The surface this antibody covers is a helix bearing exposed glutamates, the loop that follows it, and a neighbouring patch of loop and strand. It belongs to a bacterial enzyme resembling RimI, the ribosomal protein S18 acetylase.

Target sequence: METLRELLIEDYEQCMELWGNTEGMALSDADSKESIYRYLVRNPGMSFVATEGDRVIGTILCGHDGRRGYIYHVAVDTAYRGRAIGQKLAKAGLDKLREEGIAKCHIMVIEENEIGNYFWAKSGWSRRDGILLYSSNT

Starting antibody Fv: VH: QVQLVQSGAEVKKPGASVKVSCKASGYTFTNHLMHWVRQAPGQGLEWMGRIIPLPGLTKYAPRLQDRVTMTRDTSTSTVYMELSSLRSEDTAVYYCARFNRNSGLKPYWGQGTTVTVSS VL: DVVMTQSPLSLPVTLGQPASISCKSSQSLQTSGGVNHLNWFQQRPGQSPRRLIYEASNLDSGVPDRFSGSGSGTDFTLKISRVEAEDVGVYYCMQDWEYPFTFGQGTRLEIK

Predicted structure:
């Protein structure tokens, strides 16, 4: 039976292994150990792992900018699917955002990621139309 | 389409080192693990290790840990496997493979690189 | 290390007849969710390996349905319902449950 607990920087190697094995996961320089550590310090207690024994079998990165919450890298080991682990992780993140006074959370899902898009729609999240995401390097 | 192209055949003497390259194309290099597997003539397959290209995190088979080094260059989408202190039993075909653990995502293999160690 | 043991190591088969290959692991490969970390690979002469089966029983895309996988825990089987000439080669089981990943010794399938 899996256990949810706070994601700690000591989980980094297992998280990277899970993310690298997860279809539809995009990784960048924001996922270096230093960058993840900075993210966790900025958003204490908001990110979680699901574990079975010593194995990390699920993740969520969760944080906010004081206005809206954002979730990244929701991943569940495919060998453990069908146990609602992704939904439990999302609930844990949303509960922390609510405790922080943040009423709304956004996610960004790659359009072609059928599994991810199905998961969020089935989990009761609303798709937002008419909004474009623009990016620039700093 | 995913393609893994490896460097050419090598002939080495015992005690030398060899470095095999594997250039990836057709996918986002940093999103997937890369594995190395070797096969001695007439023998089975032996997993050597894997690298997570970002941040270059490695794990090696314990039997080879003291002699193998895996690295990558993200700017060229290339992984490298270096094996030192070569012995005759290191004569093998060396494969790189993009492989996701316990996944329906199709694995892709390089064409193989023959390394011959002889005096 | 998880030891993977295949039998038989040599398998001569008459065309059109069934073939069966056994793979046993030294420890369970099954998750608490019932998924088995067991793969089957085929290597035709002169070629790189090709995966046939993942998670013990799931057929990879493009693999003929005459191939099937079964078993759980420590005991696994690859079956070919009717052997064809193109099936000649060496078949390997492989576990991806824990590092180091390990292969069986291989089973050489030949047409007699």
């Amino acid at each position: 039976m899996e256990t949810l607990r706070e994601l700690l920087i000591e989980d980094y190697e297992q998280c990277m292994e899970l993310w690298g094995n997860t279809e539809g996961m995009a990784l960048s320089d924001a996922d270096s150990k230093e960058s993840i550590y900075r993210y966790l310090v900025r958003n204490p207690g908001m990110s979680f792992v699901a574990t079975e024994g010593d194995r990390v079998i699920g993740t969520i990165l969760c944080g906010h900018d004081g206005r809206r919450g954002y979730i990244y890298h929701v991943a569940v080991d495919t060998a453990y699917r069908g146990r609602a682990i992704g939904q439990k992780l999302a609930k844990a993140g949303l509960d922390k955002l609510r405790e922080e006074g943040i009423a709304k959370c956004h996610i960004m899902v790659i359009e072609e990621n059928e599994i991810g898009n199905y998961f969020w729609a089935k989990s009761g999240w609303s798709r937002r139309d008419g909004i474009l995401l623009y990016s620039s390097n700093t | 389409q995913v393609q893994l192209v490896q460097s050419g055949a090598e002939v080495k003497k015992p005690g030398a080192s060899v470095k095999v390259s594997c250039k990836a194309s057709g996918y986002t290099f940093t999103n997937h693990l890369m594995h190395w597997v070797r096969q001695a003539p007439g023998q089975g397959l032996e997993w050597m290790g894997r690298i997570i290209p970002l941040p270059g995190l490695t794990k090696y088979a314990p039997r080879l840990q003291d002699r193998v080094t895996m690295t990558r260059d993200t700017s060229t989408s290339t992984v490298y496997m270096e094996l030192s202190s070569l012995r005759s039993e290191d004569t093998a075909v060396y494969y790189c493979a993009r492989f996701n653990r316990n996944s329906g995502l199709k694995p892709y293999w390089g064409q193989g690189t023959t390394v011959t160690v002889s005096s | 290390d998880v030891v993977m043991t295949q039998s038989p190591l040599s398998l001569p088969v008459t065309l059109g007849q069934p073939a069966s290959i056994s793979c046993k692991s030294s420890q369970s490969l099954q998750t608490s969710g019932g998924v088995n970390h067991l793969n089957w690979f085929q290597q035709r002469p002169g070629q790189s390996p090709r995966r046939l089966i993942y998670e013990a029983s799931n057929l990879d895309s493009g693999v003929p349905d005459r191939f099937s996988g079964s078993g759980s825990g420590t005991d696994f089987t690859l079956k070919i319902s009717r052997v064809e000439a193109e099936d000649v080669g060496v078949y390997y089981c492989m576990q991806d449950w824990e590092y180091p990943f390990t292969f069986g010794q291989g089973t050489r399938l030949e047409i007699k």

Every structure and effect described here comes from comparing computed models, not from measurement. Numbering is sequential along each chain. Antibody residues are labelled heavy-chain or light-chain, and all others are the target's. Each variant is made from the best design so far, called the parent.

Heavy-chain Arg50 forms a salt bridge with Glu17, while light-chain Ser32 hydrogen-bonds to Glu52 and Arg83. Does combining heavy-chain p.Arg50Gly with light-chain p.Ser32Asp compromise recognition of the target?

Result: Yes, predicted recognition is severely compromised. The antibody cannot be placed reliably. Removing a salt bridge and putting an acid beside Glu52 could both hurt, but their effects cannot be separated.

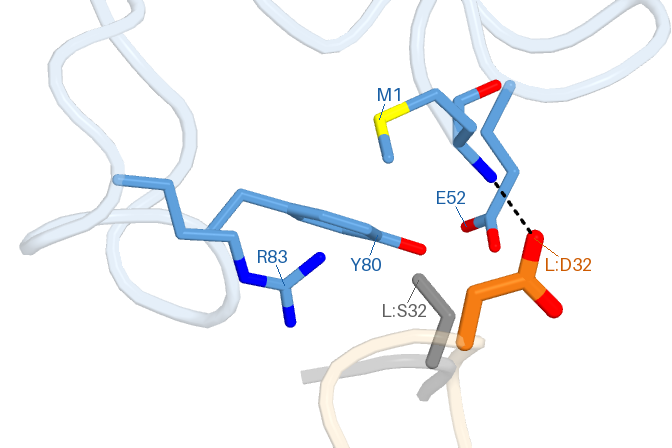
Light-chain p.Ser32Asp, with the old side chain gray, the new one orange, and target residues including Glu52 and Arg83 blue. In every panel, a dashed line is a polar contact in that particular model; a bond that most other predictions lack is treated as absent in the text.

In CDR-H3, heavy-chain Arg101 pairs with Glu17 and bonds through its backbone to Asn21, close to Arg55. Is the heavy-chain p.Arg101Trp variant a weaker or stronger partner?

Result: Stronger, the prediction suggests, and it becomes the parent. Tryptophan hydrogen-bonds to Glu17, keeps the backbone bond, and rests against Glu17, Leu18, Asn21 and Asp77. Broader packing and less charge repulsion from Arg55 may help, at least in this parent.

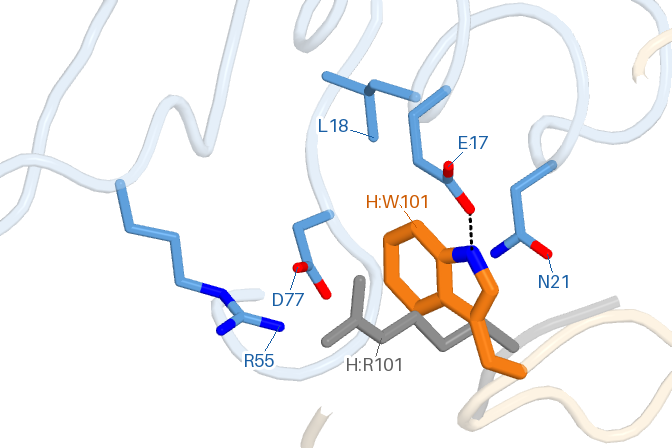
Heavy-chain p.Arg101Trp among target Glu17, Leu18, Asn21, Arg55 and Asp77.

Heavy-chain Leu57, in CDR-H2, lies against Glu13. In which direction, if any, does binding move with heavy-chain p.Leu57Asp?

Result: Downward: modelled binding deteriorates sharply. The aspartate touches Met16 instead, and heavy-chain Asn31 loses its hydrogen bonds to the target backbone. An acidic helix is probably a poor neighbour for another negative charge.

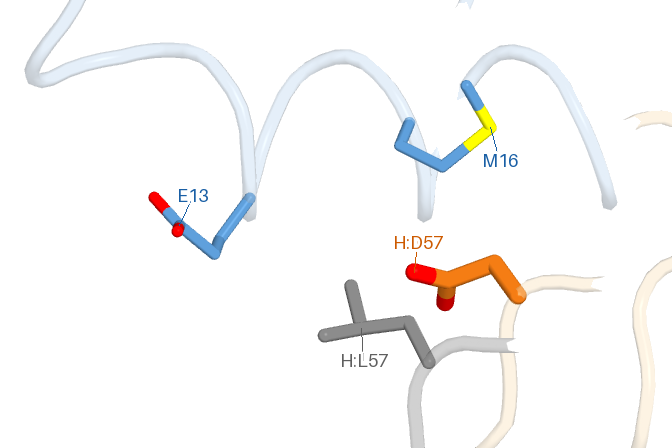
Heavy-chain p.Leu57Asp beside target Glu13 and Met16.

Heavy-chain Asn100 nestles against Asn21 and bonds to its backbone, while light-chain Tyr99 touches and hydrogen-bonds to Glu17. Which way does heavy-chain p.Asn100Glu plus light-chain p.Tyr99Ser shift affinity?

Result: Predicted affinity drops steeply, and no dependable arrangement of the complex emerges. Serine may be too short to reach Glu17, and glutamate may fit badly beside Asn21; either could be responsible.

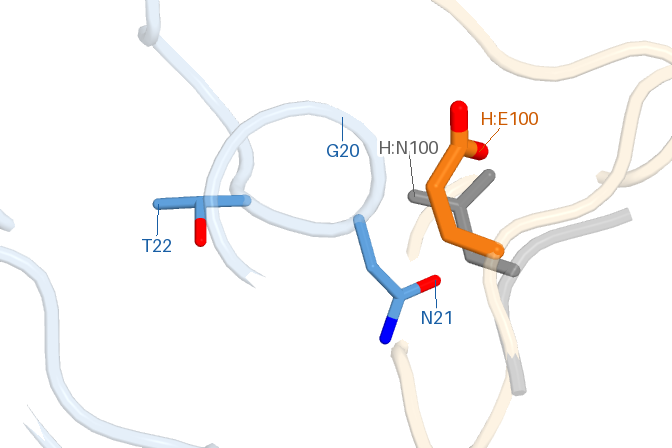
Heavy-chain p.Asn100Glu with target Gly20, Asn21 and Thr22.

Heavy-chain Leu33, in CDR-H1, covers Gly20. Would you call heavy-chain p.Leu33Asn a gain or a loss for binding?

Result: A large predicted loss, leaving the antibody's position uncertain. Glycine exposes a flat spot on the helix, which a nonpolar leucine probably covers better than a polar amide.

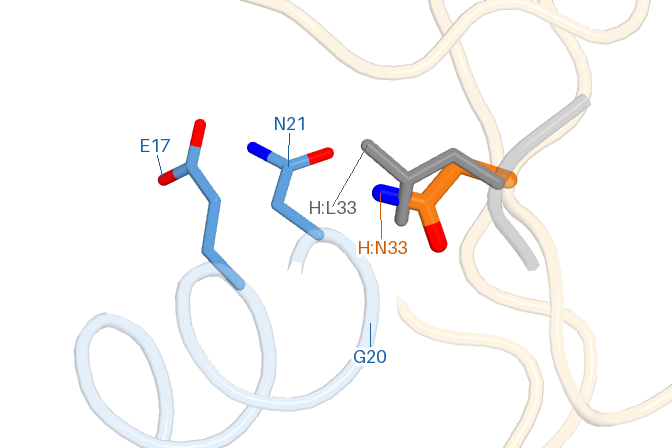
Heavy-chain p.Leu33Asn with target Glu17, Gly20 and Asn21.

The parent still has heavy-chain Asn100 bonded to the Asn21 backbone. Does heavy-chain p.Asn100Pro compromise recognition?

Result: Yes, computed recognition suffers. Proline only grazes Asn21, and neighbouring heavy-chain Trp101 loses its backbone bond to Asn21 and its contact with Asp77. The rigid ring may distort CDR-H3.

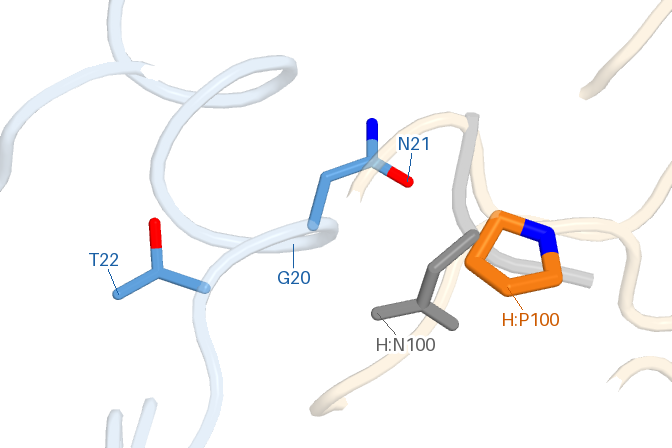
Heavy-chain p.Asn100Pro near target Gly20, Asn21 and Thr22.

Heavy-chain Pro55 sits against Tyr12 and Met16, and light-chain Thr31 against Tyr80. Does heavy-chain p.Pro55Ala with light-chain p.Thr31Ser make a weaker or stronger partner?

Result: Stronger, as modelled, and both mutations join the parent. Alanine keeps the Tyr12 contact, while serine just brushes Ala79 and Tyr80. These lighter contacts do not explain the gain, and neither mutation can take sole credit.

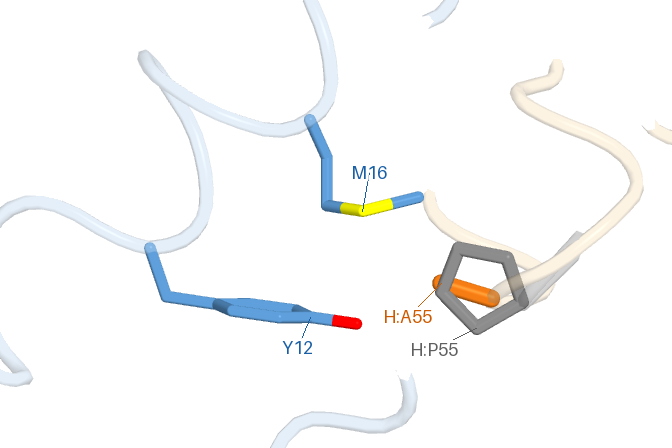
Heavy-chain p.Pro55Ala beside target Tyr12 and Met16.

Heavy-chain Trp101 spans Glu17, Leu18, Asn21 and Asp77. In which direction does binding move with the reversal, heavy-chain p.Trp101Arg?

Result: There is no clear predicted change, so the parent keeps tryptophan. Arginine regains its Glu17 salt bridge and again sits near Arg55. Tryptophan's earlier advantage may therefore depend on the surrounding sequence.

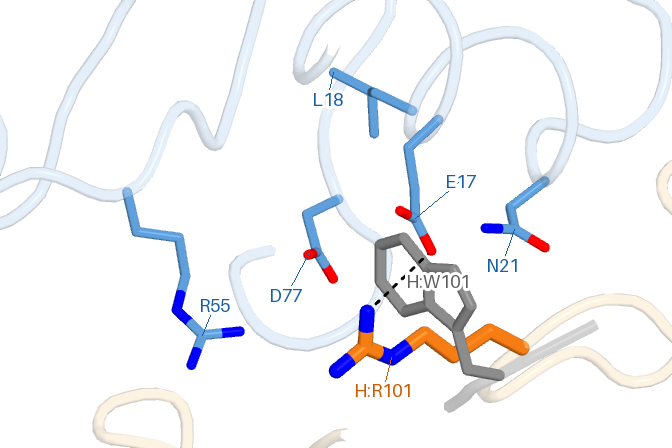
Heavy-chain p.Trp101Arg among target Glu17, Leu18, Asn21, Arg55 and Asp77.

Heavy-chain Asn31, in CDR-H1, touches Ala26 and hydrogen-bonds to the backbone of Met25 and Leu27. Which way would you expect heavy-chain p.Asn31Leu to shift affinity?

Result: Downward; predicted affinity falls a long way. Leucine leans on Ala26 and Leu27, but its side chain cannot hydrogen-bond. This loop's exposed backbone seems to need a polar partner.

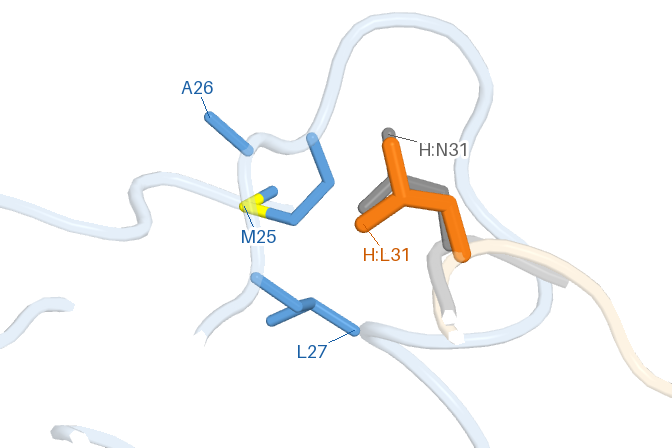
Heavy-chain p.Asn31Leu along target Met25, Ala26 and Leu27.

Heavy-chain Asn100 bonds to Asn21, and light-chain Tyr99, in CDR-L3, to Glu17. In your view, is heavy-chain p.Asn100Asp with light-chain p.Tyr99Arg a gain or a loss?

Result: A heavy loss in modelled binding. Arginine forms a salt bridge with Glu17, but heavy-chain Trp101 loses its hydrogen bond there, and the aspartate scarcely reaches Gly20 and Asn21. Either mutation might disturb the fit around the helix.

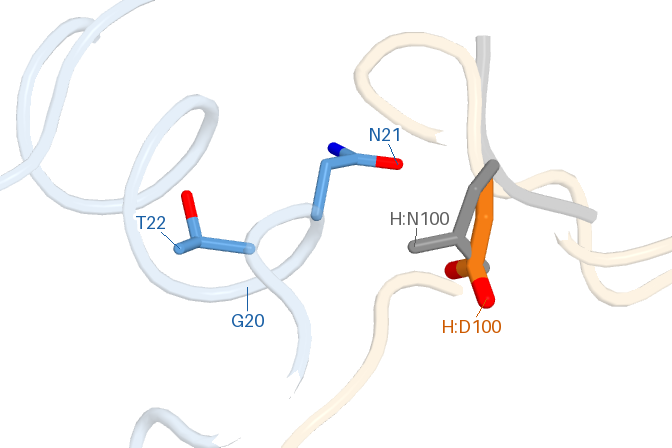
Heavy-chain p.Asn100Asp with target Gly20, Asn21 and Thr22.

Heavy-chain Leu105, in CDR-H3, rests on Glu23. Does heavy-chain p.Leu105Asn compromise recognition?

Result: No, predicted recognition is essentially unaffected, and the parent stays. Asparagine touches Glu23 too, suggesting that this contact does not require a hydrophobic side chain.

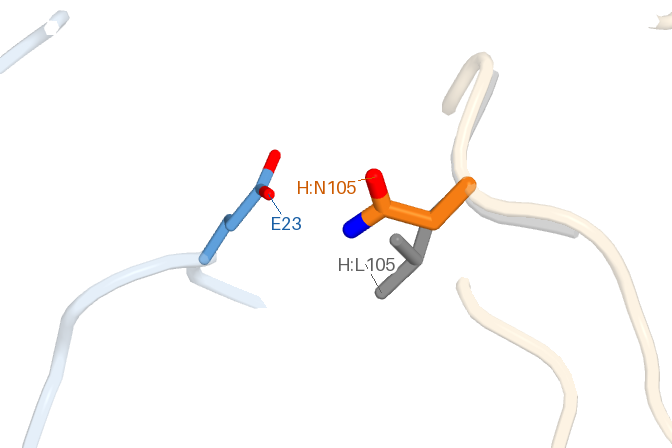
Heavy-chain p.Leu105Asn beside target Glu23.

Heavy-chain Asn100 offers Asn21 both packing and a hydrogen bond. Is the heavy-chain p.Asn100Thr variant a weaker or stronger partner?

Result: Apparently neither, by prediction, so asparagine remains. Threonine keeps the packing without the bond. A compact, neutral residue that preserves the loop's shape may matter more than the bond itself.

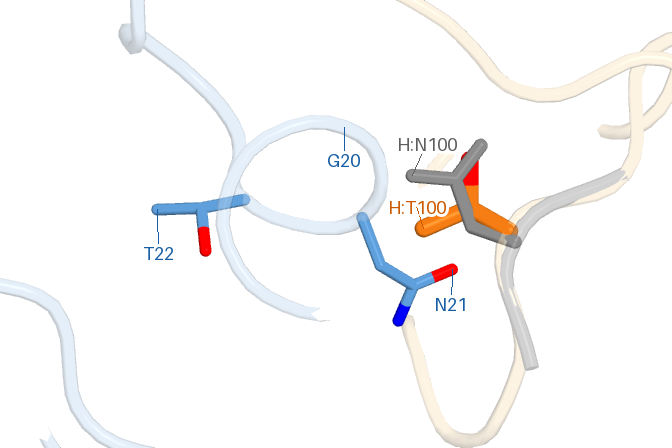
Heavy-chain p.Asn100Thr near target Gly20, Asn21 and Thr22.

Light-chain His37, in CDR-L1, makes only glancing contact with Ala79. In which direction does binding move with light-chain p.His37Ser?

Result: Upward: computed binding improves, giving a new parent. The serine has no consistent target contact, but light-chain Ser31 now settles against Ala79. Removing the ring may let the loop seat better.

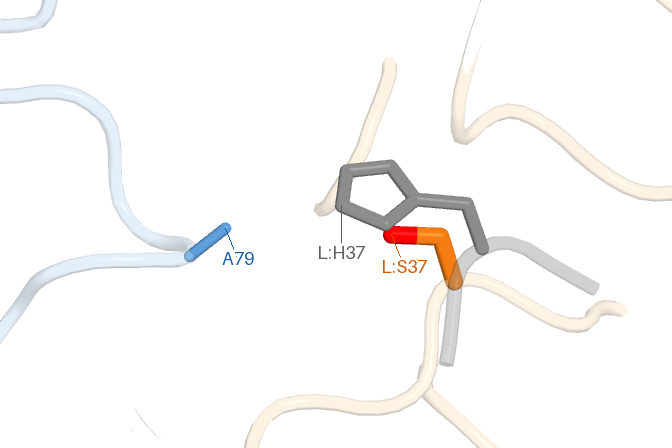
Light-chain p.His37Ser with target Ala79.

Heavy-chain Arg50, in CDR-H2, still holds its salt bridge to Glu17. Which way does heavy-chain p.Arg50His shift affinity?

Result: Downward; affinity is expected to drop. Histidine hardly reaches Glu17, and heavy-chain Trp101 loses its hydrogen bond to that residue. Heavy-chain Lys59 pairs with Glu17 instead, but apparently cannot replace arginine's well-placed charge.

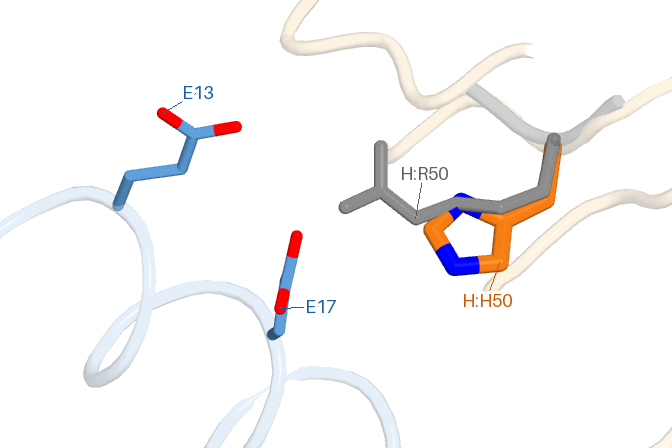
Heavy-chain p.Arg50His with target Glu13 and Glu17.

Heavy-chain Phe99, in CDR-H3, only skims Asn21. Would you judge heavy-chain p.Phe99Tyr a gain or a loss?

Result: Seemingly a wash for predicted binding, and the parent is kept. Tyrosine's contact with Asn21 is just as faint, so its added hydroxyl probably finds little to do.

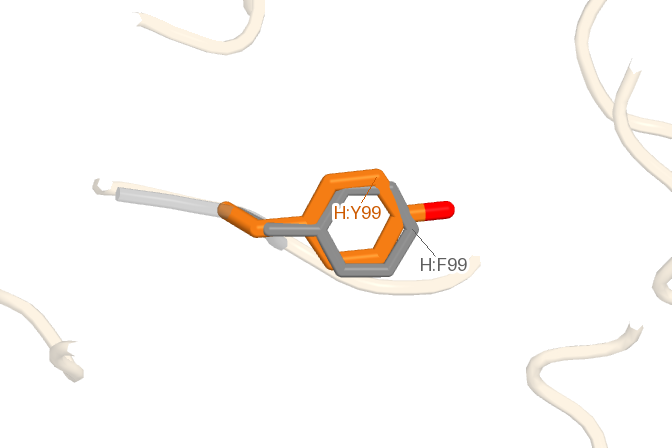
Heavy-chain p.Phe99Tyr, with no target residue near enough to draw.

Heavy-chain Lys59 lightly touches Glu13, and light-chain Trp97 lies against Arg55. Does heavy-chain p.Lys59Asn with light-chain p.Trp97Gln compromise recognition?

Result: No, modelled recognition is about the same, and neither mutation is carried forward. Asparagine makes no lasting contact, while glutamine bonds to Arg55 through its backbone. Both positions look tolerant, although opposing effects could cancel.

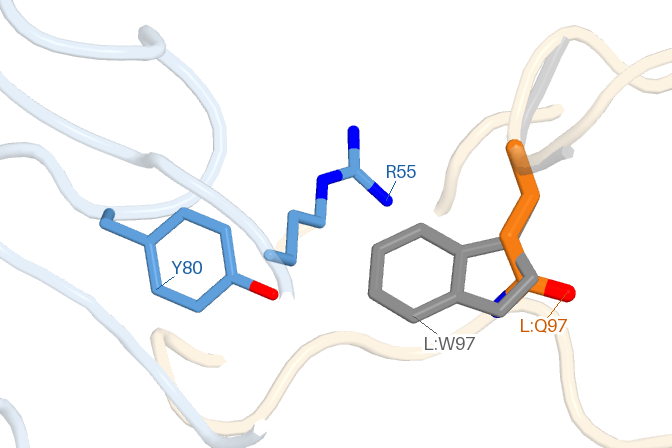
Light-chain p.Trp97Gln beside target Arg55 and Tyr80.

The best design overall carries heavy-chain p.Pro55Ala and p.Arg101Trp with light-chain p.Thr31Ser and p.His37Ser. It is predicted to be a far better binder than the start, with a confidently modelled interface.

Its sequence: VH: QVQLVQSGAEVKKPGASVKVSCKASGYTFTNHLMHWVRQAPGQGLEWMGRIIPLAGLTKYAPRLQDRVTMTRDTSTSTVYMELSSLRSEDTAVYYCARFNWNSGLKPYWGQGTTVTVSS VL: DVVMTQSPLSLPVTLGQPASISCKSSQSLQSSGGVNSLNWFQQRPGQSPRRLIYEASNLDSGVPDRFSGSGSGTDFTLKISRVEAEDVGVYYCMQDWEYPFTFGQGTRLEIK

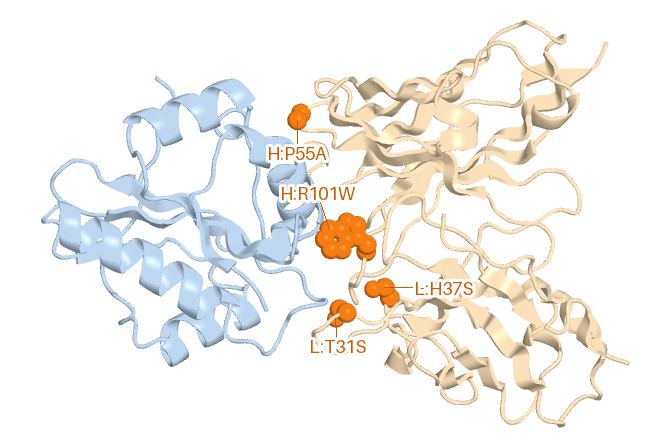
The whole final complex, with the target pale blue, the antibody pale orange, and side chains that differ from the start as orange spheres.

So what does this target want? The predictions favor a grip centred on its acidic helix. Glu17 is best met by a long, positive side chain at heavy-chain position 50, alongside hydrogen-bonding aromatics at light-chain 99 and heavy-chain 101. The former was never changed alone, and arginine can match the latter in some backgrounds. Nonpolar leucines suit heavy-chain 33 and 57, a compact neutral residue suits heavy-chain 100, and an amide at heavy-chain 31 satisfies the backbone of the target's following loop.

Around this core, the models favor small side chains: serine at light-chain 37 and, tested only as a pair, alanine at heavy-chain 55 with serine at light-chain 31. They argue against adding acids near the target's glutamates, putting proline at heavy-chain 100, shortening heavy-chain Arg50, or trading the hydrogen bonds of heavy-chain Asn31 for hydrophobic contact.